# Side-chain swaps in an antibody against a DUF2218 protein

The target is a DUF2218 domain-containing protein from Moraxella cuniculi.

Target sequence: MSQAVITTTDGLRIAKRLTNHWQHKFQISSLGDTGFVVHFPSAEVVLLPSADALQVEIRPVEGGSEPMDLAKLQSVVASHIDRMAGEVFDYQWHDA

Starting antibody Fv, numbered sequentially along each chain (H: heavy, L: light; target residues have no prefix): VH: QVQLVQSGAEVKKPGSSVKVSCKASGGNFKNSVISWVRQAPGQGLEWMGWIRVYAGETNYAQKFQGRVIITADESSNTAYMELNSLKSEDTAVYYCAKPSKPKRDSSGNLHPYREQIWGQGTMVTVSS VL: DIVLTQTPLSLPVSLGDQASISCRSSQSLVDSDGVTFLHWYLQKPGQSPKLLIYKASNRASGVPDRFSGSGSGTDFTLKISRVEAEDLGVYFCSQTLDPPDVTFGAGTKLELK

The predicted pose of the binder on its target:
Amino acid sequence: MSQAVITTTDGLRIAKRLTNHWQHKFQISSLGDTGFVVHFPSAEVVLLPSADALQVEIRPVEGGSEPMDLAKLQSVVASHIDRMAGEVFDYQWHDA
Amino acid sequence: QVQLVQSGAEVKKPGSSVKVSCKASGGNFKNSVISWVRQAPGQGLEWMGWIRVYAGETNYAQKFQGRVIITADESSNTAYMELNSLKSEDTAVYYCAKPSKPKRDSSGNLHPYREQIWGQGTMVTVSS
Amino acid sequence: DIVLTQTPLSLPVSLGDQASISCRSSQSLVDSDGVTFLHWYLQKPGQSPKLLIYKASNRASGVPDRFSGSGSGTDFTLKISRVEAEDLGVYFCSQTLDPPDVTFGAGTKLELK
Repeated sequence: MSQAVITTTDGLRIAKRLTNHWQHKFQISSLGDTGFVVHFPSAEVVLLPSADALQVEIRPVEGGSEPMDLAKLQSVVASHIDRMAGEVFDYQWHDA
Repeated sequence: QVQLVQSGAEVKKPGSSVKVSCKASGGNFKNSVISWVRQAPGQGLEWMGWIRVYAGETNYAQKFQGRVIITADESSNTAYMELNSLKSEDTAVYYCAKPSKPKRDSSGNLHPYREQIWGQGTMVTVSS
Repeated sequence: DIVLTQTPLSLPVSLGDQASISCRSSQSLVDSDGVTFLHWYLQKPGQSPKLLIYKASNRASGVPDRFSGSGSGTDFTLKISRVEAEDLGVYFCSQTLDPPDVTFGAGTKLELK
């Protein structure tokens, strides 16, 4: 499991844009009123927006069809967040 | 506070290569994305590419694909941009840049957009 | 490949004048949420670019009220209500619709008559 917290006022918009982009490839689950889970083959990507942040978690899926490549997932997630935000963030990932 | 300090000016011949350094002080270099942008004399800015340091992942503008190599050395907190097969039109000031830290105003409200921190620029002159 | 076309390329002014700079994009810079990814920078001689306006109309921190941005879709304008000496330099528009793919306009030099 890995997580990062991006400091932004735009977290909900970014999360909605991401899920709209990824819903064509992956299943999307809601998490509370404003959170989302994107179901990748090897991991769940959890998006938790708040007023001043977007929290991102990458959780491995037990019994998944593919082994998790954490570094690649971190990179894919970061690149897509940047694209949806229209700005580039620094990501401080904390790995478990 | 983050600072980006670049290597000094260089004069190069056509066909040669140049490697510009960008040393970061302050902040967490490993978690950084370092971008490279150039500006030819009297012209606009031109994005060249970036590196995501912790992953070693690079992305290059199509114009520079095959000629530019961006690297980072975590032990020295330094990013590098190497441009090969230099031509006279590569004469420019080369900048590195990274996102600034989040800022709050005096009322505690988060500033809604991150500015870039820019290096001072490195003049590269390509002439015979 | 999004092309940004700025006009004019040179804008001679007297101090106290109003100034208006145009940026036109080859395609819309508005996302599905109505957010516009067009930004304005000022570069003074010997300095790196500094952000003035982000997302078409929002002033960056410390930017005076005399600067305003407007526009929609493909046509954008930066206005300076009363030009001061510190405003002289080159103004660039920039788009970030799909970073890291970033493009810049060619610039507009704001200079004294």

All structures and outcomes here come from computation, and none was measured in an experiment.

## Trial 1: H:R52N/H:Y54F/H:Y113S

Problem: H:R52 forms a salt bridge with D82 and touches A78, H:Y54 lies against Q74 and W93, and H:Y113 meets E87. What happens when all three change?

Solution: Predicted affinity is far lower, and the antibody cannot be placed reliably. Losing the salt bridge may contribute, but the swaps cannot be separated.

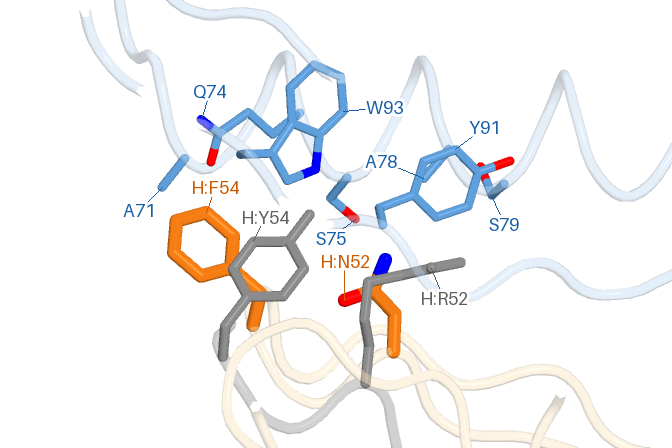
H:R52N and H:Y54F near Q74, A78 and W93, with old side chains gray, new ones orange and target residues blue. These views use one predicted model apiece and draw its polar contacts as dashes; some don't hold up in repeat predictions, and the text doesn't count them.

## Trial 2: H:R52H/L:D33G/L:V35T

Problem: L:D33 touches R13 and R17, and L:V35 touches R13. How do swaps here combine with histidine opposite D82?

Solution: Predicted binding is greatly reduced, with no dependable pose. Histidine is shorter than arginine and mostly neutral, while glycine removes an acid beside two arginines, so both sites may suffer.

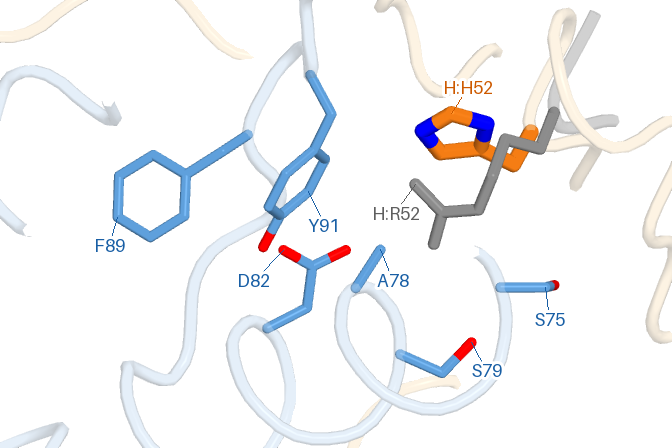
H:R52H overlaid on the earlier pose, near A78 and D82.

## Trial 3: H:R52W/H:E57H

Problem: H:E57 hydrogen-bonds to S75, on the helix that H:R52 also contacts. What do two aromatic rings do here?

Solution: The variant is far inferior by the score, and its placement is uncertain. Tryptophan cannot form a salt bridge with D82, a plausible cause.

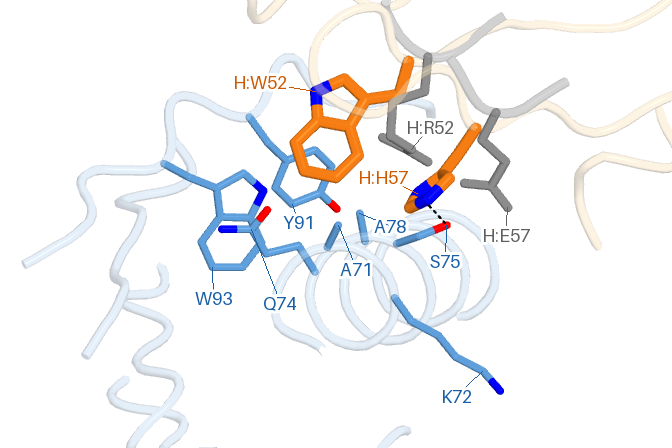
H:R52W and H:E57H near S75 and A78.

## Trial 4: L:D31N

Problem: L:D31, in CDR-L1, forms salt bridges with R13 and R17. How much does its charge matter?

Solution: Predicted binding is essentially unchanged, so the starting design remains the running best. Asparagine still touches R17 but loses both bridges, suggesting they add little net benefit.

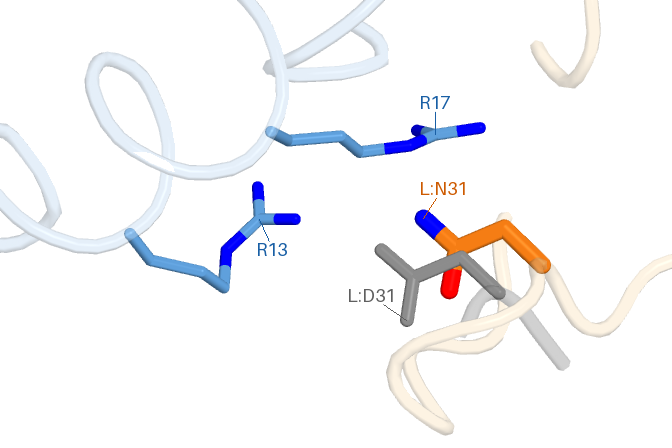
L:D31N beside R13 and R17.

## Trial 5: H:L110V/L:F37L

Problem: H:L110, in CDR-H3, rests against T7, T8, T9 and D52, while L:F37 covers A85 and G86. What follows from shrinking both?

Solution: Predicted affinity is higher, and both swaps join the running best. Valine gives up T8, leucine keeps only G86, and L:S32 gains a hydrogen bond to R17. Smaller side chains may let the loops settle more closely, though neither swap is tested alone.

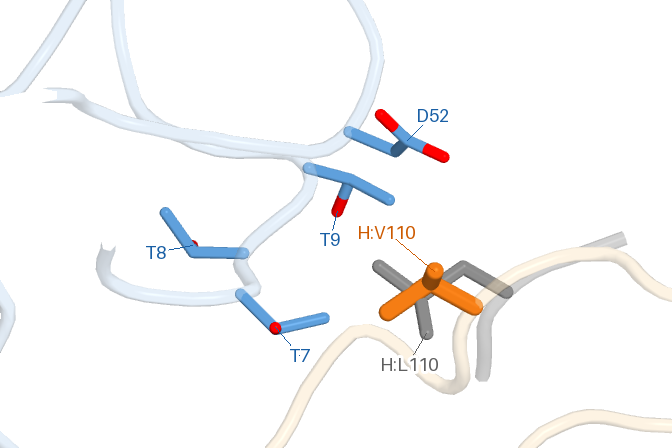
H:L110V beside T7, T8, T9 and D52.

## Trial 6: H:N28S/H:R104M/L:D31N

Problem: H:N28 hydrogen-bonds to the Y91 backbone and touches Q92, H:R104 pairs with D52, and L:D31 bridges R13 and R17. What if all three are replaced?

Solution: Predicted binding drops sharply, and no trustworthy pose emerges. L:D31N made little difference earlier, so suspicion falls on the heavy-chain swaps, including the lost charge opposite D52.

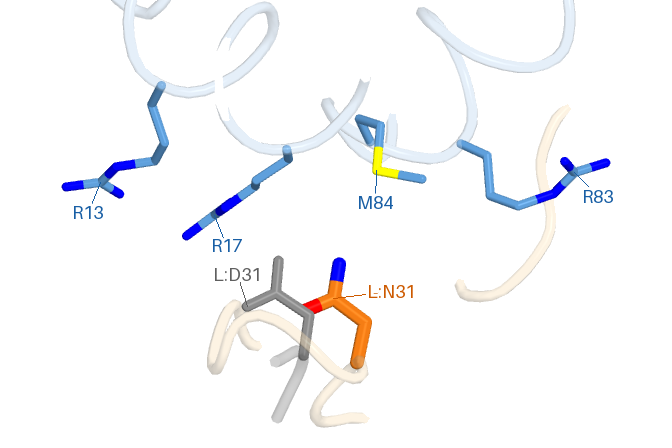
L:D31N near R13, R17, R83 and M84.

## Trial 7: H:Y113K

Problem: The ring of H:Y113 leans on E87. How does a positive side chain compare?

Solution: Predicted affinity is lower. Lysine only grazes E87, L:K55 loses a salt bridge to that residue, and H:P99 loses contact with F89. The ring probably supplies packing that a flexible chain cannot.

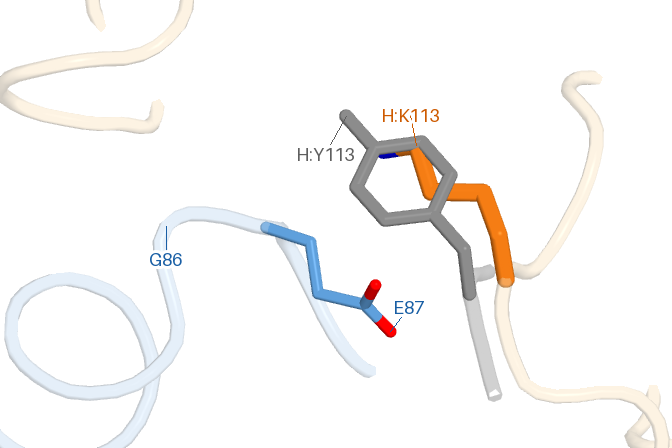
H:Y113K beside G86 and E87.

## Trial 8: L:D31Q

Problem: L:D31 still pairs with R13 and R17. What does a longer, neutral amide do?

Solution: Predicted binding is greatly improved, giving a new running best. Glutamine keeps contact with R17 and hydrogen-bonds to R13 and to the backbones of R83 and M84. Since asparagine gave no gain, the extra reach likely matters: one more methylene lets the amide link two target helices.

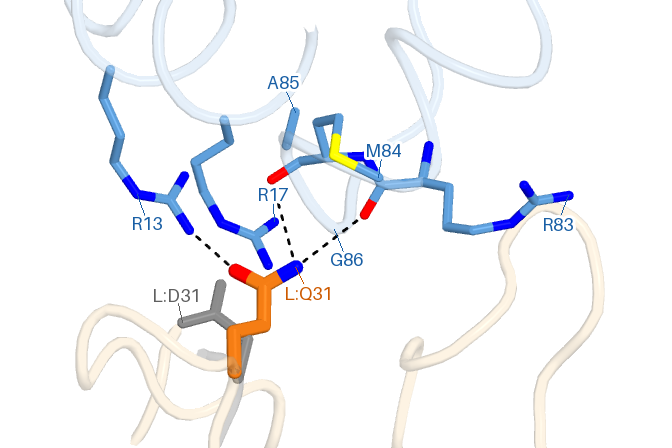
L:D31Q among R13, R17, R83 and M84.

## Trial 9: L:V35D/L:T96S

Problem: L:V35 sits against R13, and L:T96 hydrogen-bonds to the G86 backbone. How do aspartate and serine fare?

Solution: This pair is far inferior by the score. Serine keeps the backbone bond, and aspartate bridges R13 and R17 but sits near the negative D10. L:Q31 also trades its R13 bond for one to R17. Repulsion and this rearrangement may outweigh the new salt bridges.

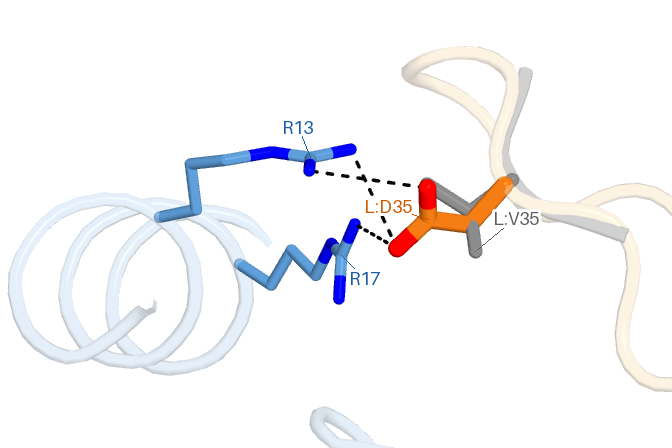
L:V35D beside R13 and R17.

## Trial 10: H:N31F/L:L37N

Problem: H:N31 touches Y91 and Q92 and shares a backbone hydrogen bond with Y91, while L:L37 contacts G86. What if their polar and nonpolar roles are reversed?

Solution: Predicted binding is reduced. Phenylalanine meets Y91 and W93 but lacks the backbone bond, asparagine hardly reaches A85 and G86, and L:Q31 loses its M84 bond. New hydrogen bonds elsewhere apparently do not compensate.

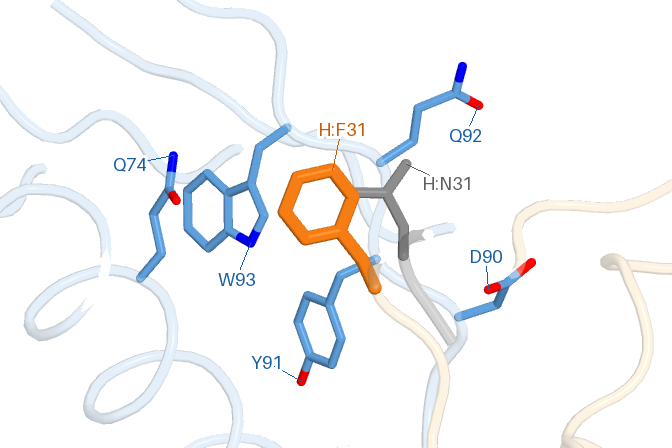
H:N31F near Y91, Q92 and W93.

## Trial 11: H:P112N

Problem: H:P112, in CDR-H3, only brushes T9 and E87. What does a polar side chain bring?

Solution: Predicted affinity is lower. Asparagine hydrogen-bonds to T9, but H:V110 loses that residue, and H:Y54 loses its S75 contact and Q74 backbone bond. Removing the rigid proline may shift the fit across the interface.

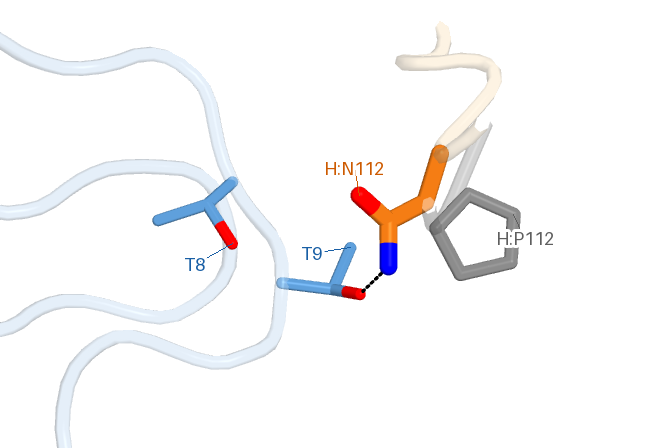
H:P112N beside T8 and T9.

## Trial 12: L:P99W

Problem: L:P99, in CDR-L3, nestles against D82, R83, G86 and E87, where a target helix turns into a loop. How does tryptophan fit?

Solution: Predicted binding is much reduced. Tryptophan meets S79 and D82 but loses the other three partners, and L:P100 leaves V88. The ring is probably too bulky for this spot.

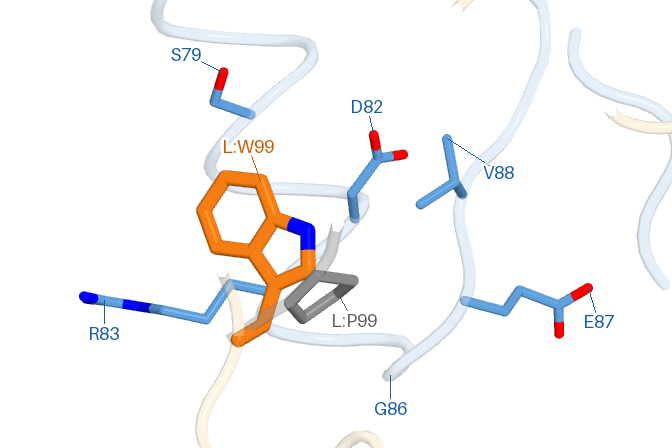
L:P99W near S79, D82, R83 and G86.

## Trial 13: L:P99Y

Problem: What about tyrosine in place of the same proline, against D82, R83, G86 and E87?

Solution: Predicted affinity is far lower. Tyrosine reaches D82, R83 and V88, but the G86 and E87 contacts vanish and L:P100 again leaves V88. Both aromatic results suggest that proline's compact shape or backbone restraint matters.

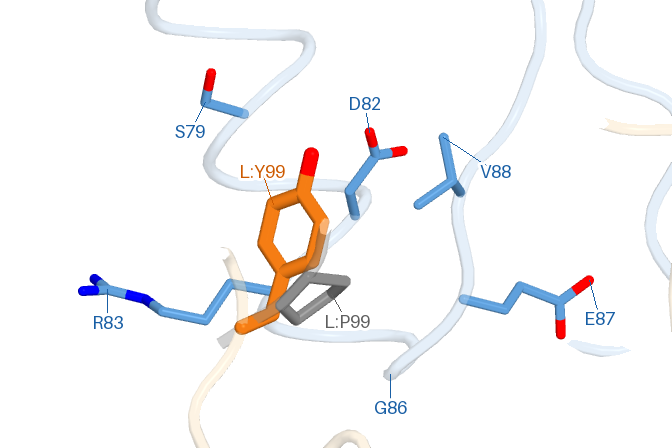
L:P99Y near D82, R83, G86 and V88.

## Trial 14: H:S32A/H:R52E/H:Y54W

Problem: H:S32 has no lasting target contact, H:R52 bridges D82, and H:Y54 touches Q74, S75 and W93 while bonding to the Q74 backbone. What comes of changing them together?

Solution: The design is far inferior by the score and has no reliable pose. Glutamate may repel D82, and tryptophan lacks tyrosine's hydroxyl, but neither effect is isolated.

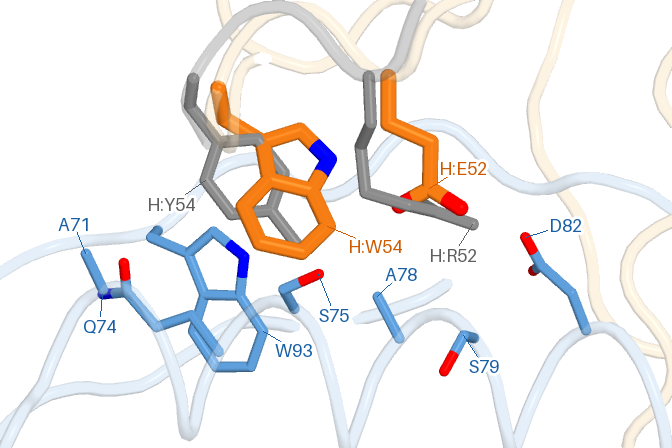
H:R52E and H:Y54W overlaid on the earlier pose, near Q74, D82 and W93.

## Trial 15: H:R52F/L:P99I

Problem: H:R52 and L:P99 both contact D82, the first through a salt bridge. How do phenylalanine and isoleucine compare?

Solution: Predicted binding falls steeply, leaving the placement in doubt. Neither can pair with the charge on D82, and losing proline may add to the cost.

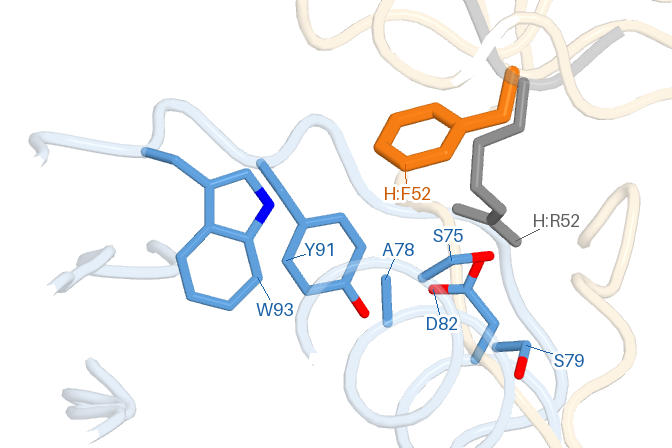
H:R52F overlaid on the earlier pose, near A78 and D82.

## Trial 16: H:W50F/H:N109R/H:P112N

Problem: H:W50 and H:N109 make no consistent target contact, and H:P112 skims T9 and E87. What does swapping all three do?

Solution: Predicted affinity is higher, and the running best takes on all three swaps. H:F50 reaches V88, H:N112 hydrogen-bonds to T8 and T9, and H:R109 stays clear of the target. H:V33 and H:P99 gain contacts with D90, while H:N31 loses its Y91 backbone bond and H:V110 loses T9 and D52. H:P112N alone was unfavorable, so the gain seems to depend on one or both companion swaps.

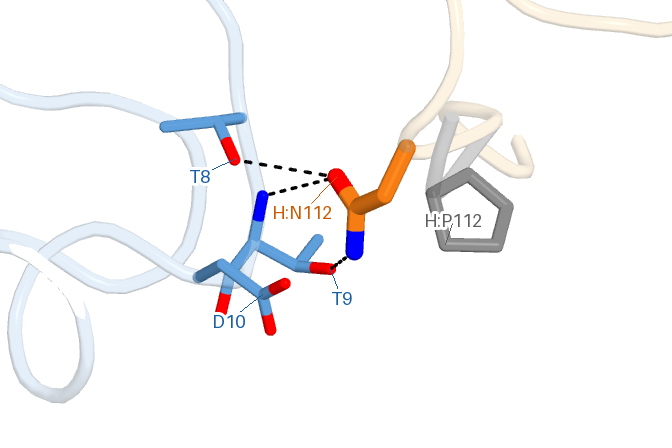
H:P112N beside T8, T9 and D10.

## Trial 17: H:R52L/H:E57G

Problem: H:R52 touches S75 and A78 and bridges D82, while H:E57 bonds to S75. What happens without these two charged side chains?

Solution: Predicted binding is greatly reduced, and the antibody adopts a different pose. Leucine lies against S79, D82 and R83, and glycine makes no lasting contact. The original polar pair probably helps fix the antibody's position on this helix.

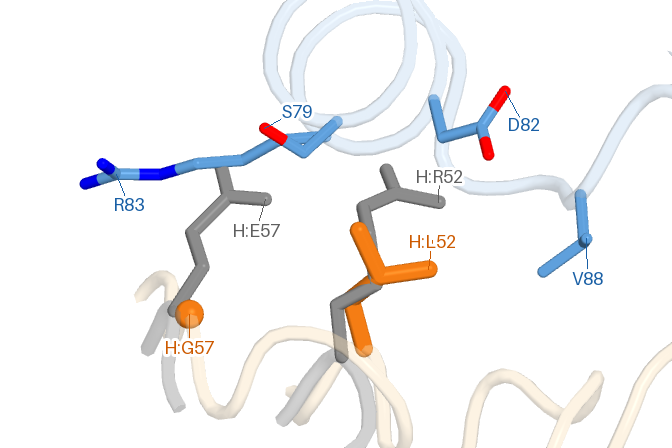
H:R52L and H:E57G near S79, D82 and R83, with the old binder overlaid on the new pose.

## Trial 18: H:Q116F

Problem: H:Q116, near the end of CDR-H3, has no regular contact with the target. Does phenylalanine make a difference there?

Solution: Predicted affinity is much lower. Phenylalanine makes no regular contact either, so the contacts do not explain this result.

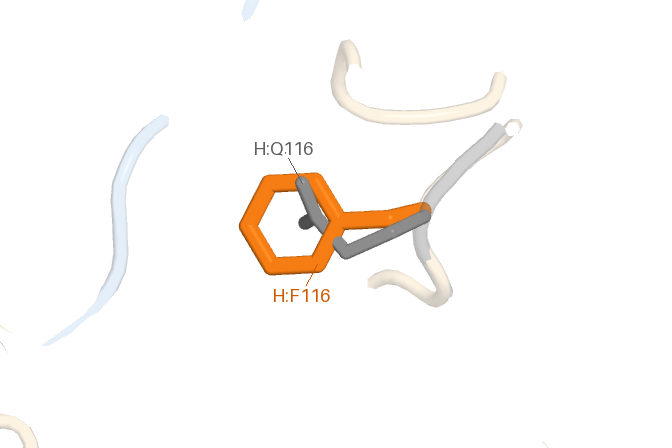
Close-up of H:Q116F, with no target residue near enough to be drawn.

## The final design

The best design overall comes from trial 16 and carries H:W50F/H:N109R/H:L110V/H:P112N/L:D31Q/L:F37L. Its predicted affinity is far higher than that of the starting design, and its interface is modelled with confidence.

Final sequence: VH: QVQLVQSGAEVKKPGSSVKVSCKASGGNFKNSVISWVRQAPGQGLEWMGFIRVYAGETNYAQKFQGRVIITADESSNTAYMELNSLKSEDTAVYYCAKPSKPKRDSSGRVHNYREQIWGQGTMVTVSS VL: DIVLTQTPLSLPVSLGDQASISCRSSQSLVQSDGVTLLHWYLQKPGQSPKLLIYKASNRASGVPDRFSGSGSGTDFTLKISRVEAEDLGVYFCSQTLDPPDVTFGAGTKLELK

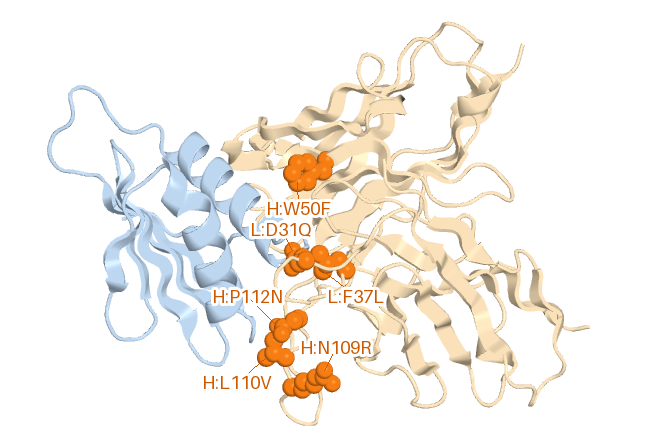
The whole final complex, with the target pale blue, the binder pale orange and side chains that differ from the start as orange spheres.

## What this target wants from a binder

The predictions most clearly favor glutamine at L:31, neutral and long enough to hydrogen-bond to R13 and the R83 and M84 backbones. They also favor compact proline at L:99 over large rings, and tyrosine over lysine at H:113, against E87.

On the helix spanning Q74 to D82, the favored set is H:R52, H:Y54 and H:E57. Every variant lacking that arginine is far inferior by the score, though each carries other swaps too. Salt bridges from H:K98 to D90, H:R104 to D52 and L:K55 to D10 persist in the final model, as do the hydrogen bonds from H:R114 to the backbone at T7 and E87.

Smaller nonpolar side chains at H:110 and L:37 are favored as a pair. Asparagine at H:112, bonding to T8 and T9, is favored only in the combination with H:F50 and H:R109.

The predictions argue against adding charges merely because an opposite charge is near, as with lysine at H:113 or aspartate at L:35, the latter tested alongside L:T96S. They also disfavor phenylalanine at H:116, even though it does not touch the target.